# Fitting a helical minibinder to a DUF6477 protein

An arginine at the start of a helix, flanked by a proline and a pair of leucines, marks one edge of the binding site on the target, a DUF6477 family protein from Shimia. The binder is a 63-residue miniprotein with two helices. All structures and binding outcomes here come from computation, and none has been measured.

Target sequence: MQDILAKLDRLNRPRLLVRAAKAGATEYARDQDLRRHISHRNLPQYSEALSYLYELENTVDQQRRNGSAAYSIVKHIDLLIAMLGEAQLLRATQSF

Starting binder sequence: MEEDEEDLLMAEDLKTLEKIFSELEDYFEKYPDDKEKLKRYRRIFRIVAKLAKEYVEYFRKNT

Predicted structure:
């Protein structure tokens, strides 16, 4: 589980996308923001949610790199907000 | 140096800003009356606009 936080620290994404996601994460509301990306009836625990979002984000970033018509930079930022929000929650449970 | 690296990062940031605003402009053109969808896109617009203000402040201080 610590491994997923280390993977997030190594992400190489455009600086502005990361800054926008960090700003959005300060207003992160799990029940609303996470459900846009995960359709499960019960929201998974932080580490499981984060692992799923990580794989999904890698796919979206590949679309950006490939110039895919399916890529949306706004949706990419929204996904990164959820990832950073979940990471903040996971870190909080591990620091205490 | 560090100044040359920051110039490259700044140029990349501006290109990213252009892409974000271009997508927002396309969305507002396509769905001018869909106020429910506009709520989510307004959130992203507000976040990005706040960051863009920081770039204006940066240029004022460094020119």
């Amino acid at each position: 589980m610590q491994d997923i936080l280390a993977k997030l620290d190594r992400l190489n994404r455009p600086r502005l996308l990361v800054r926008a996601a960090k700003a959005g994460a300060t207003e992160y509301a799990r029940d609303q923001d996470l459900r846009r990306h995960i359709s499960h009836r019960n929201l998974p625990q932080y580490s499981e949610a984060l692992s799923y979002l990580y794989e999904l984000e890698n796919t979206v970033d590949q679309q950006r790199r490939n110039g895919s018509a399916a890529y949306s930079i706004v949706k990419h930022i929204d996904l990164l907000i959820a990832m950073l929000g979940e990471a903040q929650l996971l870190r909080a449970t591990q620091s205490f | 140096m560090e100044e040359d690296e920051e110039d490259l990062l700044m140029a990349e940031d501006l290109k990213t800003l252009e892409k974000i605003f271009s997508e927002l402009e396309d969305y507002f053109e396509k769905y001018p009356d869909d106020k429910e969808k506009l709520k989510r896109y307004r959130r992203i617009f507000r976040i990005v606009a706040k960051l863009a203000k920081e770039y204006v402040e940066y240029f004022r201080k460094n020119t």

In the starting model, that arginine, target R15, forms salt bridges with binder E6 and D13. Both binder helices cover a nonpolar surface that includes target L16, A20, I73, V74 and I77. Each design below is compared with the parent sequence, meaning the best one so far.

## R43M and I47F

What happens when helix 2 takes the replacements R43M and I47F?

Result: The design ranks lower, so the parent sequence stays. Binder R43 has a salt bridge to target D33 and a hydrogen bond to the backbone of target G24, whereas M43 only rests against G24. Binder I47 touches target A20 and G24, and the bulkier F47 lies against L16, R19, A20 and A23. Binder E23 and I44 also lose contacts with target V74. Either lost polar bonds or crowding could be responsible.

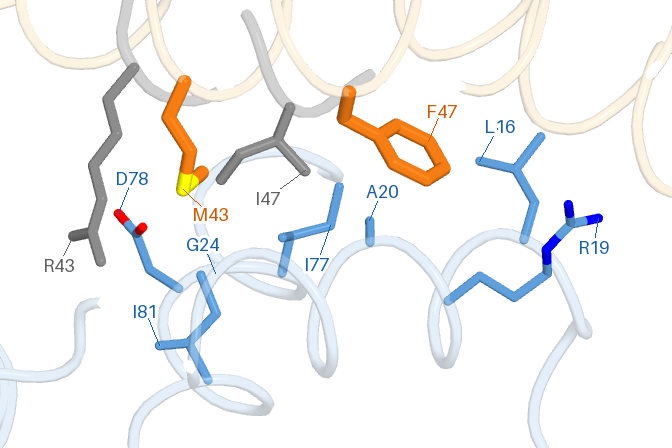
R43M and I47F, with old side chains gray, new ones orange and target residues, including L16, R19, A20 and G24, blue. Dashes in these pictures mark polar contacts in a single prediction; the discussion ignores those that don't recur across predictions.

## Y27K

How does Y27K, an aromatic-to-charged replacement in helix 1, fare?

Result: It is predicted to improve binding and is carried forward. Neither side chain keeps hold of the target, although binder D13 gains packing against target R15. Lysine may suit an exposed helical position, but the contacts offer no direct explanation.

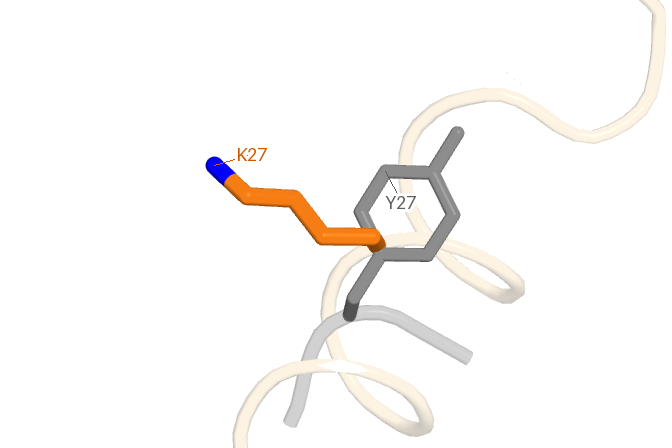
Y27K, with no target residue near enough to draw.

## R46E and L51N

What follows from placing R46E and L51N in helix 2?

Result: This design is expected to be a far weaker binder and is dropped. In the parent sequence, R46 pairs with target E27, and L51 sits on the target helix around A20. Afterward, the binder cannot be placed reliably. Charge repulsion and the loss of a nonpolar contact are both plausible causes.

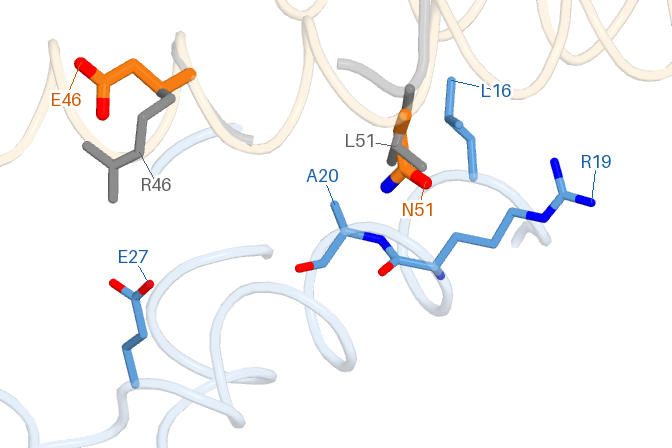
R46E and L51N beside target L16, R19, A20 and E27.

## K19Q

Does removing a charge from helix 1 with K19Q matter?

Result: The ranking is about the same, and the parent sequence is retained. Lysine and glutamine both merely graze target I73, so little changes at the interface.

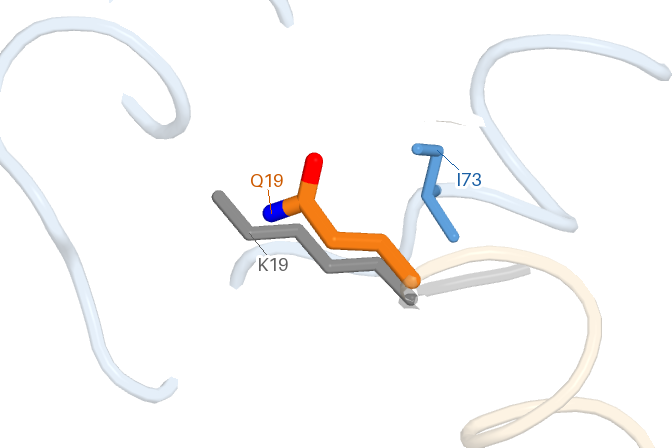
K19Q next to target I73.

## Y41R and E54Q

How do Y41R and E54Q in helix 2 affect the prediction?

Result: The design performs comparably in silico and is not adopted. Binder Y41 leans on target V74 and E54 brushes target R19, while neither new residue makes a lasting contact. Gains elsewhere may compensate, including binder R40 against target V74 and a salt bridge from binder R43 to target D78.

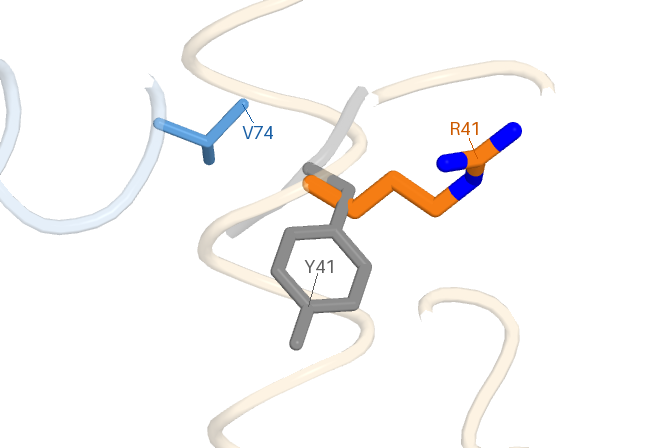
Y41R near target V74.

## T16I and R40V

What comes of combining T16I in helix 1 with R40V in helix 2?

Result: The pair outperforms the parent sequence in silico, and both replacements are kept. Binder T16 touches target L16, while I16 reaches target P14 as well, a nonpolar setting that suits isoleucine. Binder V40 gives up contact with target D78 but still meets target R36, without placing one positive charge beside another. Added packing, reduced repulsion or both may account for the gain.

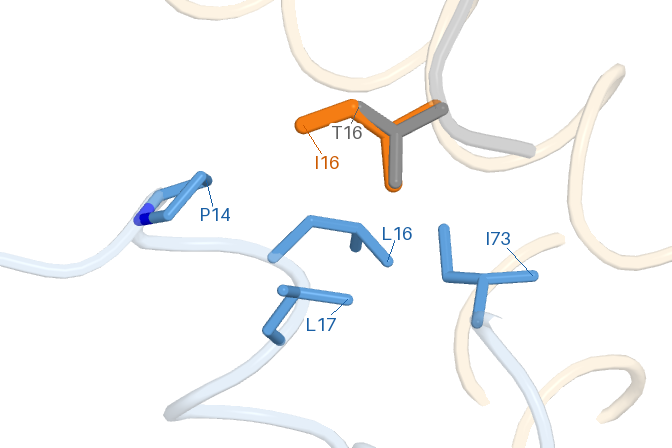
T16I among target P14, L16, L17 and I73.

## D7L and K19Q

What if K19Q returns to helix 1 alongside D7L?

Result: Together they are expected to help, and both join the parent sequence. Binder position 7 has no persistent target contact before or after. Binder Q19 now settles against target I73, and binder I16 gains target L17, though binder Y55 loses target L16. K19Q alone is neutral in an earlier parent sequence, so the benefit could come from D7L or from glutamine's new surroundings, with I16 one turn away.

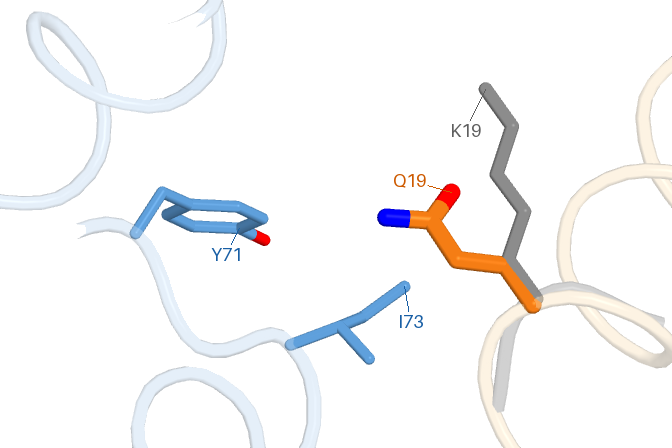
K19Q with target Y71 and I73.

## K35G and K61L

How does helix 2 respond to K35G and K61L?

Result: The combination is predicted to impair binding and is discarded. Neither position engages the target in either form, so contacts do not explain the drop. Glycine tends to loosen helices and exposed leucine is poorly solvated, but this design cannot separate the two effects.

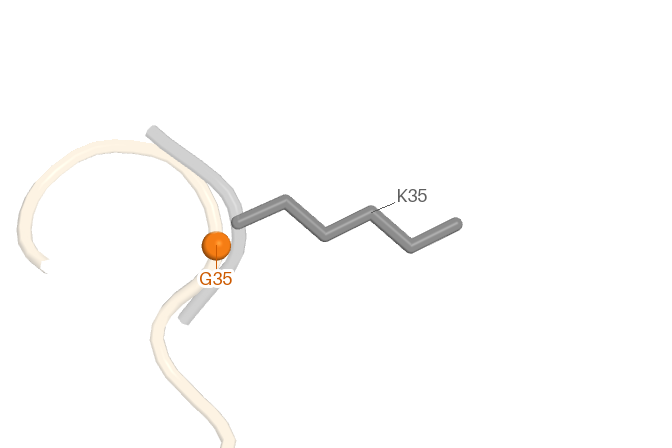
K35G, with no target residue within drawing range.

## K35G and F45L

What happens when K35G is paired with F45L, also in helix 2?

Result: Predicted binding is essentially unchanged, and the parent sequence stands. Both positions lack stable target contacts before and after. Binder R43 loses its salt bridge to target D78 and binder I47 leaves target G24, with no evident net cost.

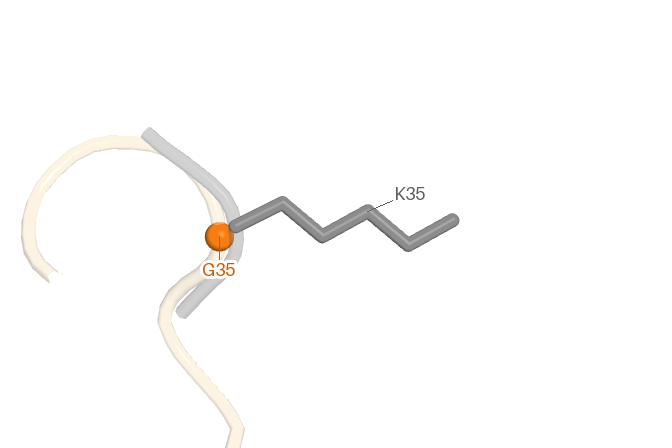
K35G, shown without target residues because none lies close by.

## E12S and E23R

What is the effect of replacing two helix 1 glutamates through E12S and E23R?

Result: The design ranks far lower and is set aside. Binder E12 only skims target P14, and S12 has no regular partner. Binder E23 nestles against target S72, I73 and V74, hydrogen bonding to S72 and to the backbone of the other two, while R23 hardly reaches them. A carboxylate can accept hydrogen bonds from backbone amides at the start of a helix, which arginine's side chain cannot. E23R is therefore the likelier cause, though it is not tested alone.

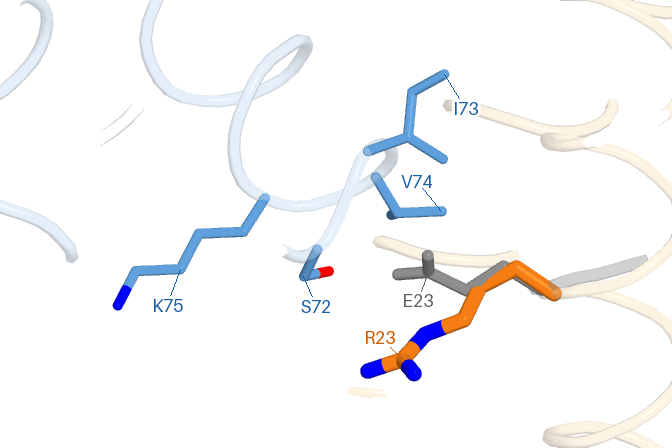
E23R facing target S72, I73, V74 and K75.

## F45L

What does F45L do by itself?

Result: It ranks about level with the parent sequence and is not kept. Neither residue holds a target contact, and leucine preserves the nonpolar character of this helix 2 position. Binder R43 and I47 again let go of target D78 and G24, respectively, which suggests those contacts are dispensable.

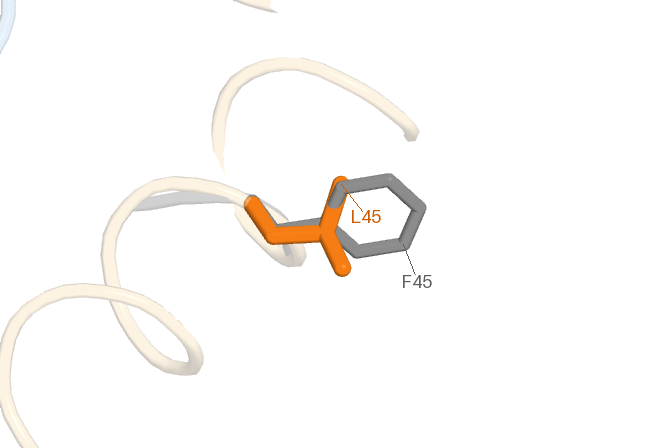
F45L, with no target residue close enough to appear.

## M10W and L24E

How do M10W and L24E in helix 1 change the outlook?

Result: They are expected to hurt greatly, and neither is retained. Binder W10, like M10, only brushes target R15. Binder L24 rests on target V74, a contact E24 fails to keep, and the salt bridge from binder E6 to target R15 also disappears. A charge beside nonpolar valine is probably costly, although the bulky tryptophan may contribute.

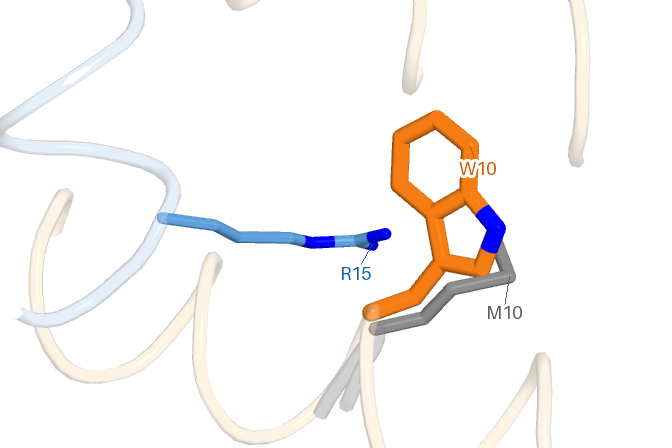
M10W near target R15.

## D26I and K53I

What does an isoleucine in each helix, through D26I and K53I, bring?

Result: Little difference in binding is predicted, so the parent sequence continues. Old and new residues alike make no sustained contact with the target, leaving the added nonpolar surface without a partner there.

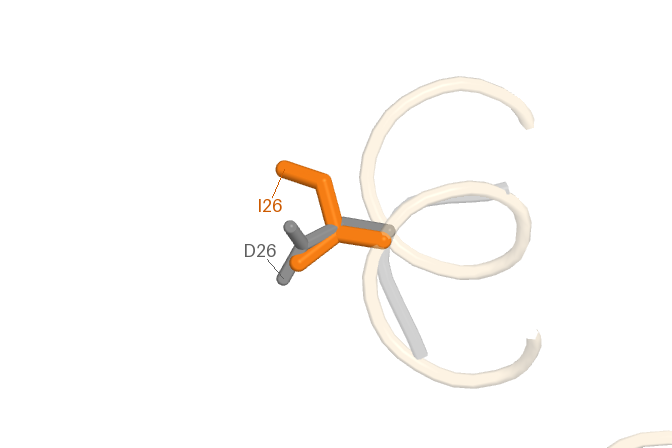
D26I, with no target residue in drawing distance.

## D33K and Y41F

How does the binder fare with D33K in its loop and Y41F in helix 2?

Result: It roughly matches the parent sequence in silico and does not replace it. Binder position 33 stays off the interface with either charge. Binder F41 covers target V74 as Y41 does, suggesting that the tyrosine hydroxyl adds little.

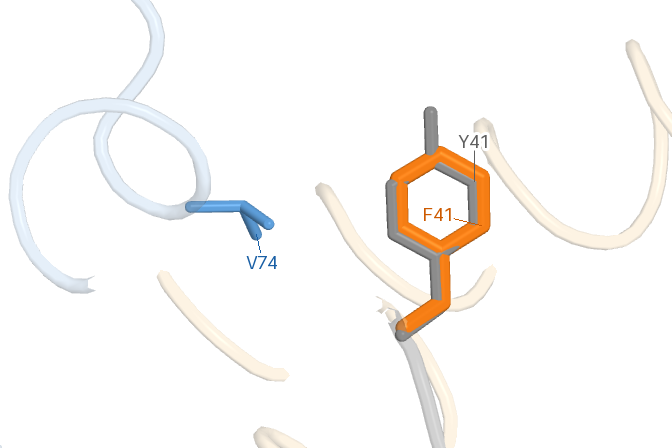
Y41F against target V74.

## K35G

What does K35G do alone?

Result: The design underperforms in silico and is dropped. Neither residue has a steady target partner, but binder I16 loses target L17 and binder R43 loses its bridge to target D78. Glycine may make helix 2 more flexible. Any such cost must depend on context, since the same replacement is neutral alongside F45L.

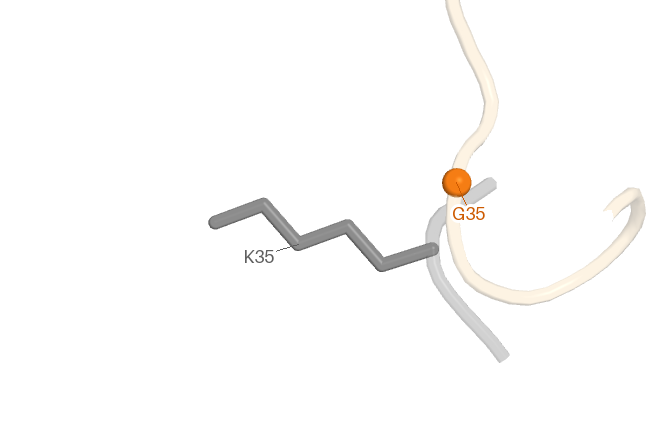
K35G, with no target residue nearby to draw.

## L24Q

What happens with L24Q, an uncharged polar replacement in helix 1?

Result: It is expected to be a much weaker binder, and the parent sequence remains. Binder Q24 still touches target V74, as L24 does, but neighboring E23 loses its hydrogen bond to that valine's backbone. Binder I16 and R43 also lose their links to target L17 and D78. Taken with the design containing L24E, this suggests that contact alone is insufficient and the side chain needs to be nonpolar.

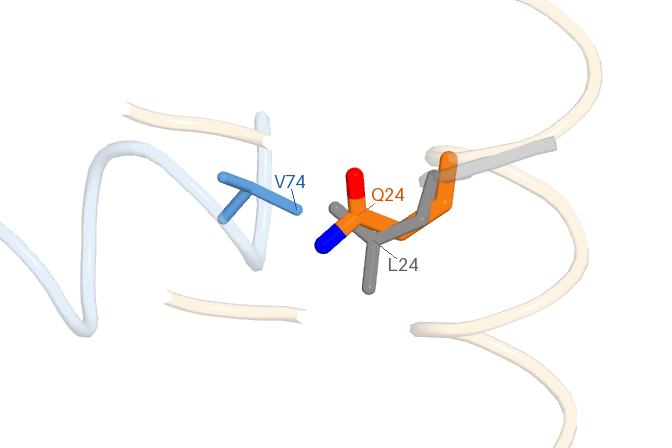
L24Q beside target V74.

## The design with D7L, T16I, K19Q, Y27K and R40V

The best design overall carries these five replacements. It ranks far higher than the start, and its interface is predicted with confidence.

Final binder sequence: MEEDEELLLMAEDLKILEQIFSELEDKFEKYPDDKEKLKVYRRIFRIVAKLAKEYVEYFRKNT

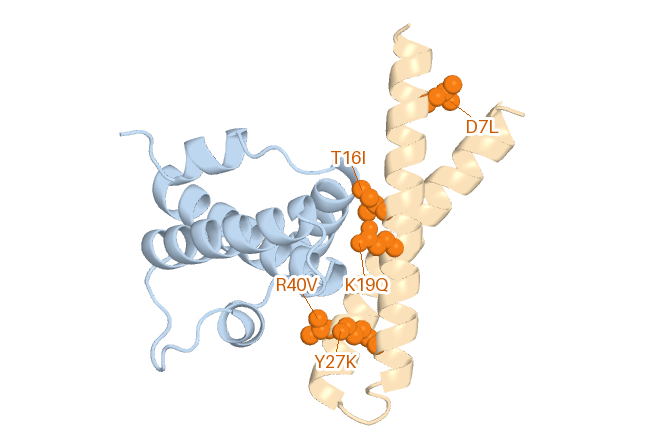
The final complex, with the target pale blue, the binder pale orange and side chains that differ from the start as orange spheres.

## What this target wants from a binder

On helix 1, the predictions favor a hydrogen-bond acceptor beside a nonpolar side chain: binder E23 meets target S72 and the backbone of I73 and V74, while binder L24 covers target V74. Binder I16, L17 and I20 extend the nonpolar face over target P14, L16, L17, I73 and I77, with binder Q19 at its edge. Acidic binder E6 and D13 pair with target R15, though neither is varied.

On helix 2, the favored design has aliphatic I44, I47 and L51 for packing, and uncharged V40 beside target R36. Binder R43 and R46 supply positive charge opposite target D33 and E27. Binder position 41 appears tolerant.

The predictions argue most directly against a polar residue at binder position 24, and less consistently against glycine at 35. Paired replacements also caution against reversing the charge of binder E23 or R46, making L51 polar, or enlarging I47 while removing the charge of R43.